The target is an Arf-GAP domain-containing protein from Filibacter tadaridae, possibly a single domain of it.

Target sequence: MVPISIEAFVNKHCKNNPGENPNQLRKNLKQVVKDKKNGETCHNCGQEIWAIGSAVAYQGCFSCLTGEADSSGDYEISEVCWS

Starting binder sequence: EILFEEEFTEGGYTILREVIEKDGEIYTYLEIKDKNGNLLYEILYDKNEDKAYIKDYKTGKSYELSEQLQIQLIIALSNNHRQIVKLIRRLEKQ

Co-folded model of the target and the binder:
């Protein structure tokens, strides 16, 4: 995965999705980052959380949220981007 | 009223994406055509209801997306064009 800051992702998301609340997305991302650091896992399968997808949808791993196995080109919040 | 609009070609599809405000509600509309310009799908995501509806022009059927496909749609709309293409390919495999 490619690291991205919370603020950079909030800006990217809101540019492409007018009407989204940047303050709410920022809060969601901070909460999910905290939950991931505390060892919380995907609600569907128990795998490692993907913070970006979880902040937008539900607390899940990359594969459950996207239906894809390969995450190498996708972003993750830098604080919890385990490489 | 159209708040955002883009059209792009990727993975052999031509995709029009619009974010629309109507009566204080936000919708996302997708129009998906093949490389020959044939209309394949139209998708409407109703943000306020948190539900997505699809018209499949191959079958003529309209239906609500499954919860799993709707989640994949929401994530694709947040991320990038290649995720939108991957979602379309999953729809074609149904």
């Amino acid at each position: 995965m490619v690291p991205i800051s919370i603020e950079a992702f909030v800006n990217k998301h809101c540019k492409n999705n007018p009407g989204e609340n940047p303050n709410q997305l920022r809060k969601n991302l901070k909460q999910v980052v905290k939950d991931k650091k505390n060892g919380e896992t995907c609600h569907n399968c128990g795998q490692e959380i993907w913070a970006i997808g979880s902040a937008v949808a539900y607390q899940g791993c990359f594969s459950c949220l996207t239906g894809e196995a390969d995450s190498s080109g996708d972003y993750e919040i830098s604080e919890v981007c385990w490489s | 009223e159209i708040l955002f609009e883009e059209e792009f070609t990727e993975g052999g599809y031509t995709i029009l994406r619009e974010v629309i405000e109507k009566d204080g509600e936000i919708y996302t509309y997708l129009e998906i055509k093949d490389k020959n310009g044939n209309l394949l799908y139209e998708i409407l995501y109703d943000k306020n209801e948190d539900k997505a509806y699809i018209k499949d022009y191959k079958t003529g059927k309209s239906y609500e997306l499954s919860e799993q496909l709707q989640i994949q749609l929401i994530i694709a709309l947040s991320n990038n064009h290649r995720q939108i293409v991957k979602l379309i390919r999953r729809l074609e495999k149904q």

All structures and outcomes described here are computed predictions, not measurements.

## Trial 1: I75L and Q83A

According to the prediction, the I75L/Q83A variant binds worse than the starting binder, which remains the working design. In the binder's first helix, I75 packs against target W50, A57 and L65. Leucine branches differently and trades A57 for G53 and V56. In the second helix, Q83A removes a hydrogen bond to target D74. Either change could be responsible.

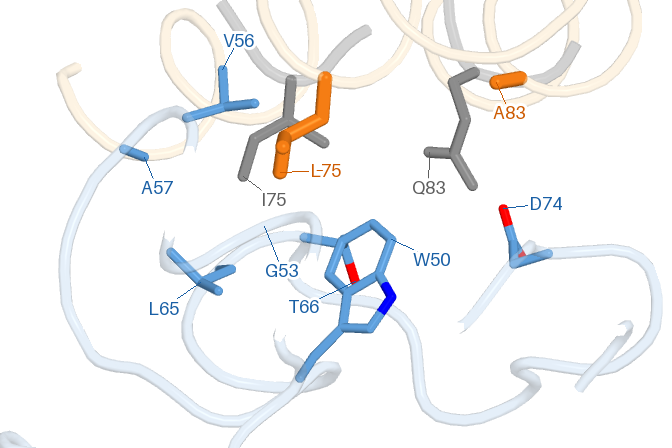
I75L and Q83A with target W50, A57, L65 and D74, showing old side chains in gray, new ones in orange and target residues in blue. Dashes in these pictures mark polar contacts in a single prediction; some don't hold up in repeat predictions, and the text doesn't count them.

## Trial 2: S78A and N80Y

Per the model, S78A with N80Y probably boosts affinity. Binder S78, in the first helix, gives up a hydrogen bond to target H13, and alanine packs against target V56, a plausible match of nonpolar groups. In the following loop, N80 only grazes target D74, whereas tyrosine rests against target N16. Both substitutions enter the working design.

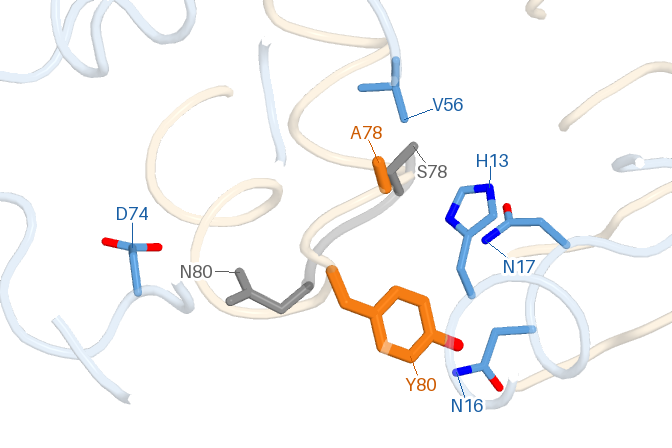
S78A and N80Y with target H13, N16, V56 and D74.

## Trial 3: I71Q, I74P, N79D and K86Q

If the binder takes on I71Q, I74P, N79D and K86Q, its engagement will likely be impaired. Q71 loses the packing against target Y58, and proline at binder position 74 may distort the first helix. N79D replaces a hydrogen bond donor to target D74 with a like charge, and that contact disappears. Q86 still touches target E68 but loses lysine's salt bridge to D74 and hydrogen bond to the D70 backbone. None is kept.

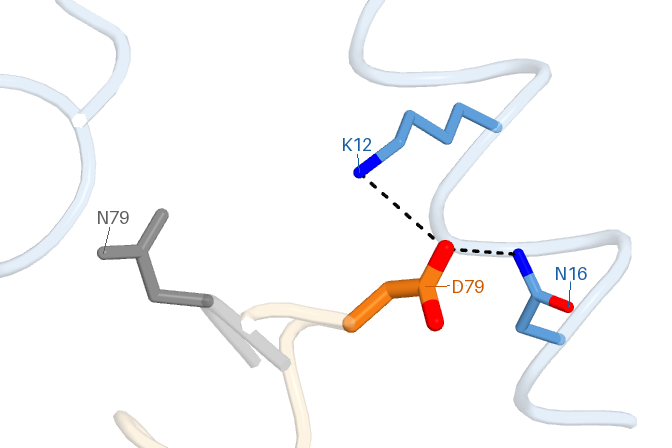
N79D with target K12 and N16, the old binder overlaid on the new pose.

## Trial 4: A78G and K86R

A78G with K86R is a predicted loss for binding and is set aside. R86 keeps lysine's contacts and adds a salt bridge to target E68. G78 has no methyl group to pack against target V56, and binder N79 loses its hydrogen bond to target D74. Glycine, which also tends to loosen helices, is the likelier cause.

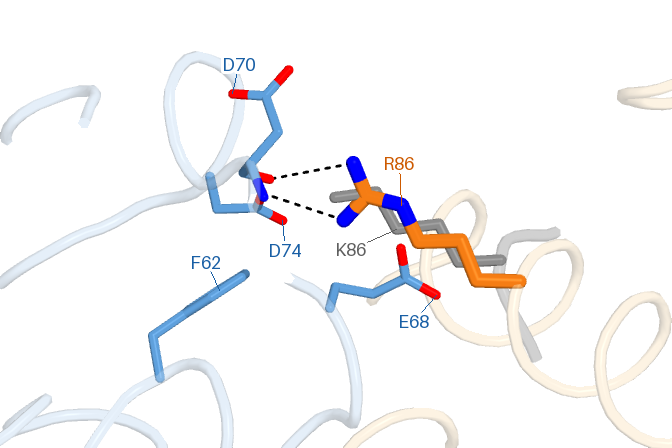
K86R with target F62, E68, D70 and D74.

## Trial 5: E1G and L77N

The E1G/L77N variant is predicted to bind better, and it becomes the working design. Binder position 1 makes no lasting target contact either way. Position 77, in the first helix, hydrogen-bonds to target N17 through its backbone with either side chain. Elsewhere, binder R82 gains a hydrogen bond to the target G73 backbone, and R90 shifts from target T66 and E68 toward G67. These contacts do not clearly explain the gain.

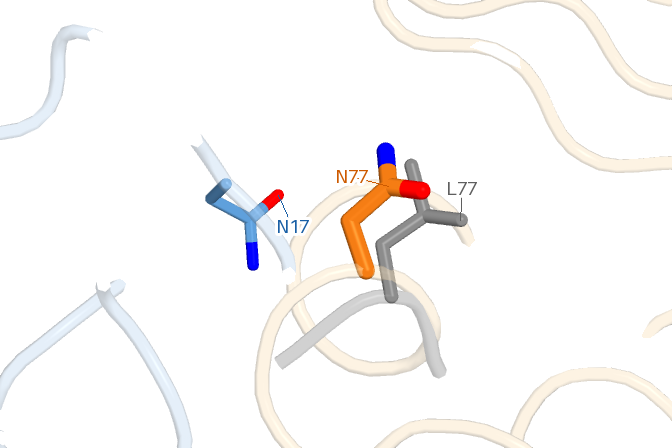
L77N with target N17.

## Trial 6: L3M and I71N

Per the model, L3M with I71N probably lowers affinity sharply, and neither is kept. In the binder's first strand, methionine packs against target P18 as leucine does. N71, however, only brushes target A57 and Y58, and several contacts from the second helix lapse. As in trial 3, a polar amide seems a poor replacement for isoleucine against the Y58 ring.

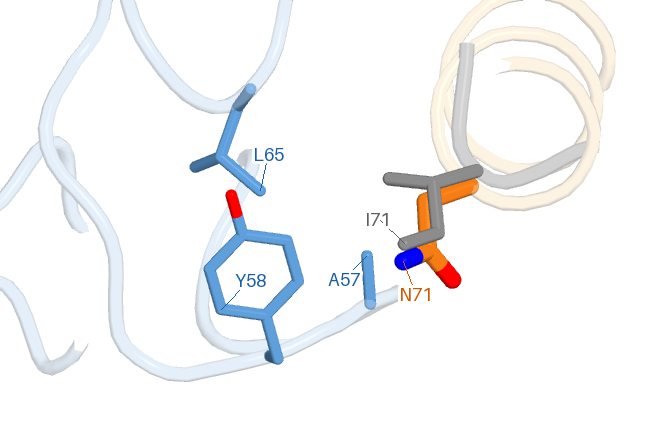
I71N with target A57, Y58 and L65.

## Trial 7: K55R and Y80N

With K55R and Y80N, engagement will likely be impaired, so the working design stands. Binder position 55, in the fifth strand, makes no lasting target contact with either residue. Y80N exchanges packing against target N16 for a hydrogen bond to target D74. That exchange may be unfavorable in this setting, though an indirect effect of K55R is possible.

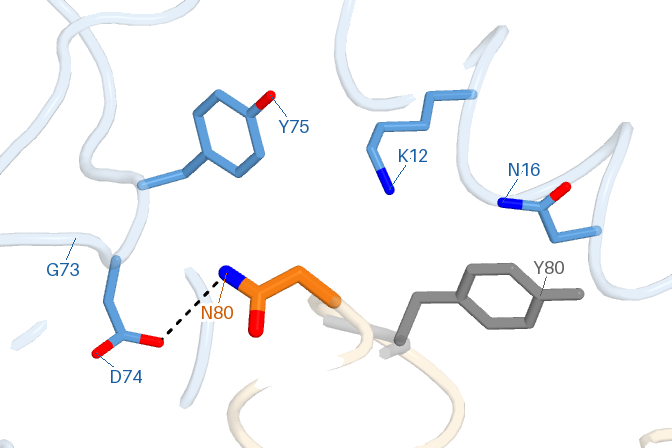
Y80N with target N16 and D74.

## Trial 8: S66P and Q72L

S66P with Q72L is a computed loss for binding and is not carried forward. In the first helix, L72 still packs against target T66 but cannot make glutamine's hydrogen bond to its backbone. Binder position 66 has no steady target contact, yet proline could reshape the loop leading into that helix. Their effects cannot be separated here.

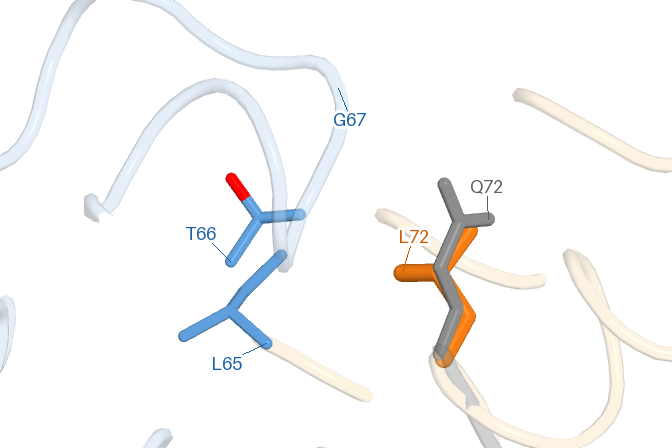
Q72L with target L65, T66 and G67.

## Trial 9: L3R and I75H

According to the prediction, the L3R/I75H variant binds far worse, and it is dropped. R3 maintains contact with target P18. H75 packs against target V56 and leaves W50, A57 and L65, while binder N77 loses its backbone hydrogen bond to target N17. A flat, polar ring probably fits this hydrophobic patch less well than isoleucine.

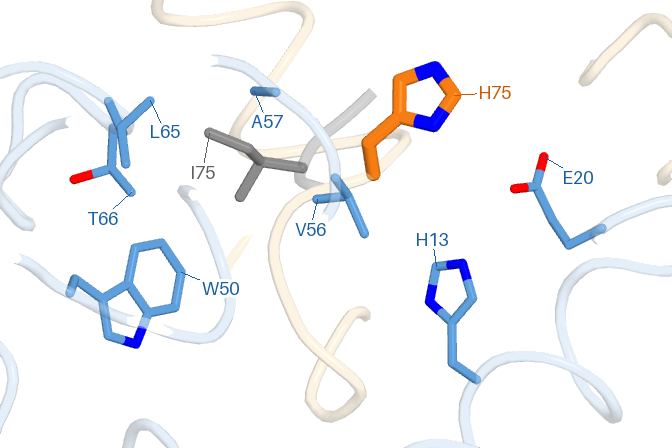
I75H with target W50, V56, A57 and L65.

## Trial 10: R17K, N77E, Y80S and Q83V

Per the model, R17K, N77E, Y80S and Q83V together probably lower affinity greatly. In the binder's second strand, K17 preserves the hydrogen bonds to target N16 and N17, and E77 keeps its backbone bond. The visible losses are the packing of Y80 on target N16 and the hydrogen bond from Q83 to target D74, although E77 also adds negative charge near an acidic surface. No single cause stands out, and the set is discarded.

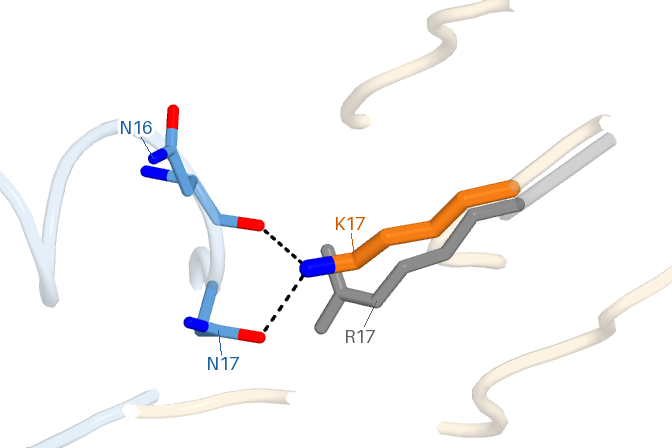
R17K with target N16 and N17.

## Trial 11: I75A, A78K, N79S and K86R

If the binder takes on I75A, A78K, N79S and K86R, engagement will likely be severely impaired. The complex cannot be placed reliably, so the new contacts are unknown. Plausibly, alanine underfills the patch at target W50 and L65, lysine crowds target V56, and serine falls short of target D74. The working design is unchanged.

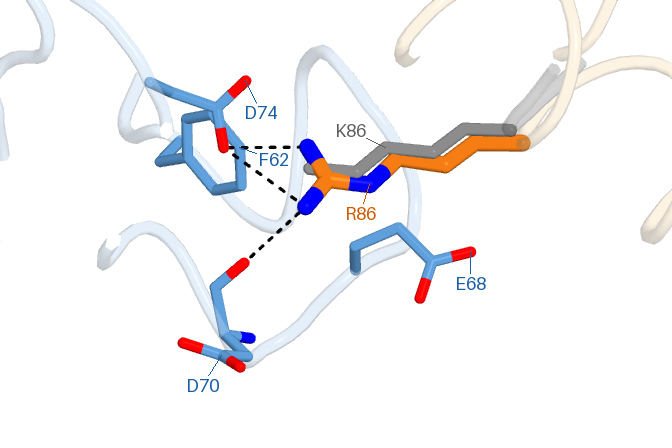
K86R with target F62, E68, D70 and D74.

## Trial 12: N77F, Q83A, K86R and R90K

The combination of N77F, Q83A, K86R and R90K is predicted to be roughly binding-neutral and is not adopted. F77 retains the backbone bond to target N17, and R86 reproduces lysine's contacts. A83 loses the hydrogen bond to target D74, while K90 moves from target G67 to the T66 backbone and a salt bridge with E68. Unless these effects cancel, Q83A and K86R are tolerated, which points toward I75L in trial 1 and A78G in trial 4.

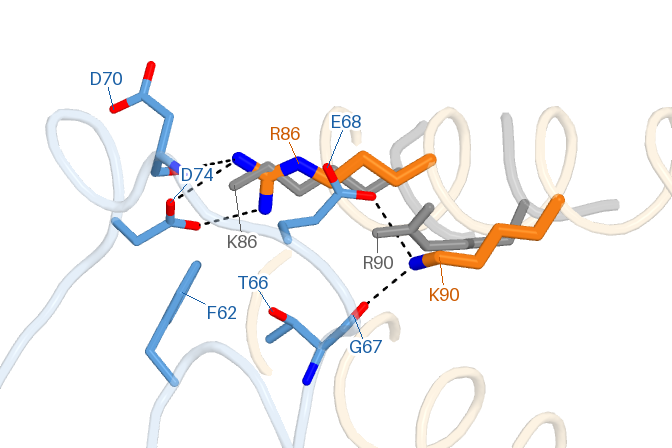
K86R and R90K with target T66, G67, E68, D70 and D74.

## Trial 13: Q72S, I75A, Y80Q and R90M

The Q72S/I75A/Y80Q/R90M variant is predicted to bind worse and is left behind. S72 hydrogen-bonds to the backbone of target L65 instead of T66. Q80 still packs against target N16, and M90 touches target G67 without arginine's hydrogen bond. A75 reaches target W50 and L65 but not A57. Reduced hydrophobic bulk there may contribute, despite new packing by binder I71 and I74.

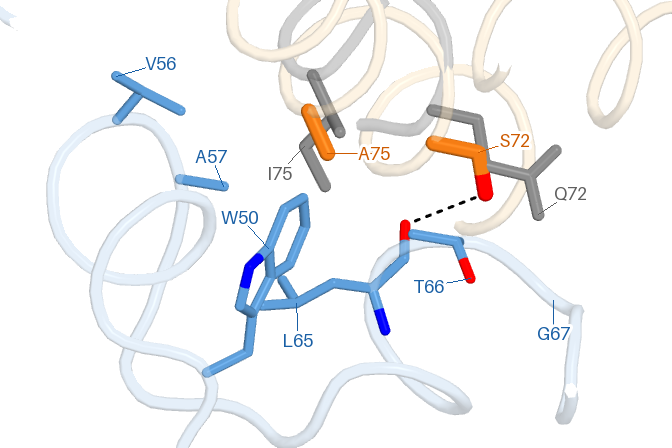
I75A and Q72S with target W50, A57, L65 and T66.

## Trial 14: A78N and R82H

Per the model, A78N with R82H probably lowers affinity markedly, and both are dropped. N78 leaves target V56 to pack against F9 and hydrogen-bond to H13. In the second helix, the shorter, mostly neutral H82 makes a hydrogen bond to target D74 in place of a salt bridge and loses target G73. Crowding at 78 and lost charge at 82 are both plausible causes.

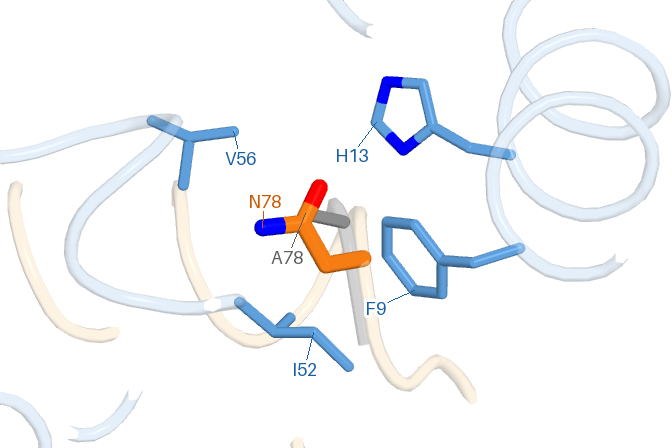
A78N with target F9, H13 and V56.

## Trial 15: Q72L and A78L

With Q72L and A78L, engagement will likely be strongly impaired, so the working design stands. L72 again keeps its packing on target T66 and loses the hydrogen bond. L78 reaches target F9 and I52 as well as V56, but binder K86 loses its bond to the target D70 backbone. More contact need not mean a better fit, as leucine may wedge the helix away from the target.

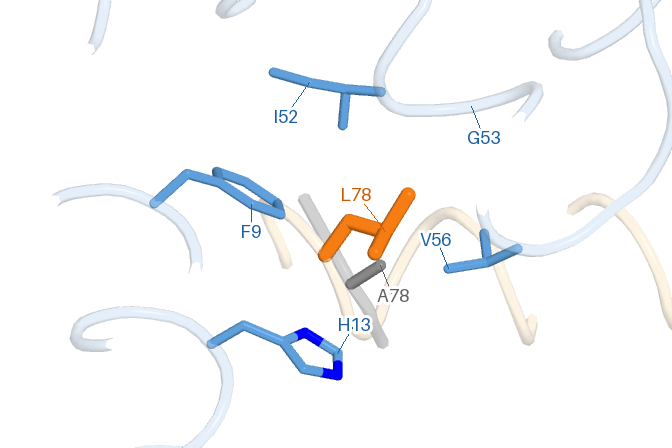
A78L with target F9, I52 and V56.

## Trial 16: I74T, N77R, A78G and R82A

Together, I74T, N77R, A78G and R82A are a large predicted loss for binding, and none is kept. Binder T74, like isoleucine, only grazes target V56, and R77 adds a salt bridge to target E20. That bridge apparently cannot offset the missing V56 packing at G78 and the loss of the bonds from R82 to target G73 and D74.

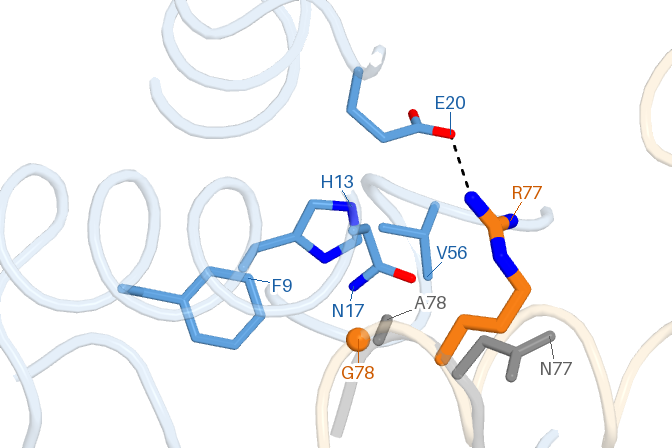
A78G and N77R with target H13, N17, E20 and V56.

## Trial 17: Q72L, N77A, Y80N and R90E

According to the prediction, the Q72L/N77A/Y80N/R90E variant binds better, and it becomes the working design. Alanine favors helices, and the A77 backbone now hydrogen-bonds to target H13 as well as N17. L72 packs against target T66, N80 trades target N16 for a bond to D74, and E90 loses contact. Binder R82 exchanges target G73 for a salt bridge to E68, and binder I26 meets target G19. Q72L and Y80N both appear in earlier losses, so their value may depend on the accompanying substitutions.

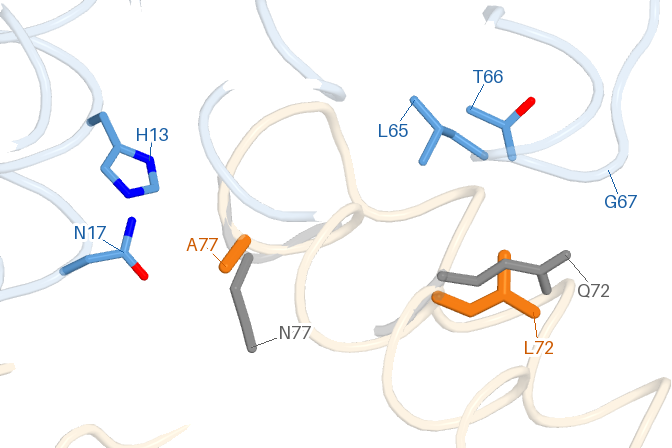
Q72L and N77A with target H13, N17 and T66.

## Trial 18: R17N and I71M

Per the model, R17N with I71M probably lowers affinity steeply, and neither is retained. Asparagine at binder position 17 seems too short to make arginine's hydrogen bonds to target N17 and the N16 backbone. M71 stays hydrophobic but moves from target Y58 to A57. Either loss could matter.

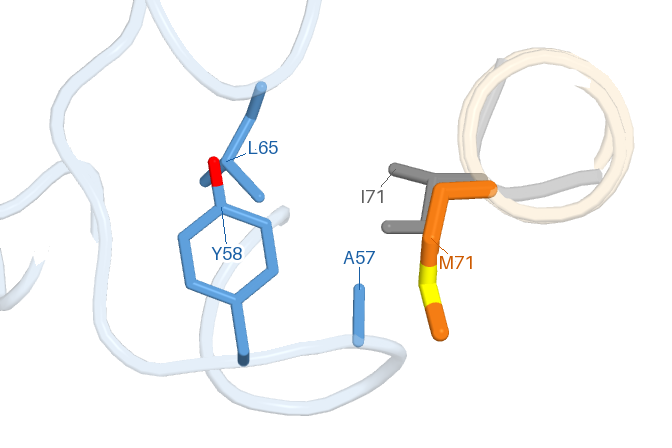
I71M with target A57, Y58 and L65.

## What the target wants from a binder

The best design comes from trial 17 and is predicted to bind far better than the starting binder, with a confidently modelled interface. It carries E1G, Q72L, L77A, S78A and R90E, with position 80 back to asparagine.

Final binder sequence: GILFEEEFTEGGYTILREVIEKDGEIYTYLEIKDKNGNLLYEILYDKNEDKAYIKDYKTGKSYELSEQLQILLIIAAANNHRQIVKLIRELEKQ

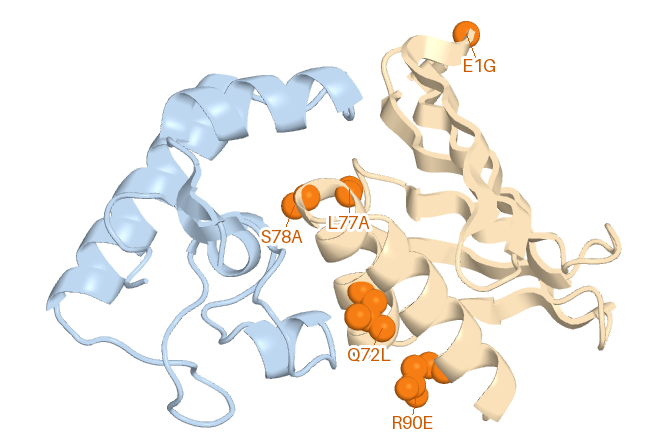
The final complex, with the target in pale blue, the binder in pale orange and side chains that differ from the start as orange spheres.

The predictions favor a closely fitted, nonpolar face on the binder's first helix: I71 against target Y58, I75 against W50, G53 and L65, and A78 against V56. Every variant that replaces one of these fares worse, though always alongside other substitutions. Position 77 works mainly through its backbone and accepts varied side chains, with alanine in the best design.

Around this core, the predictions favor nonpolar binder residues L3, F4 and V19 against target P18, and a long hydrogen bond donor at binder position 17 for target N16 and N17. The target's acidic residues suit donors and positive charges, with binder N79 and N80 at D74, R82 at E68 and D74, and K47 at E20. Binder positions 72, 80, 83 and 90 appear more adaptable.

The changes to avoid, on these predictions, are polar residues at binder position 71, smaller or polar ones at 75, glycine or bulky ones at 78, an acid at 79, and shortening the arginines at 17 and 82.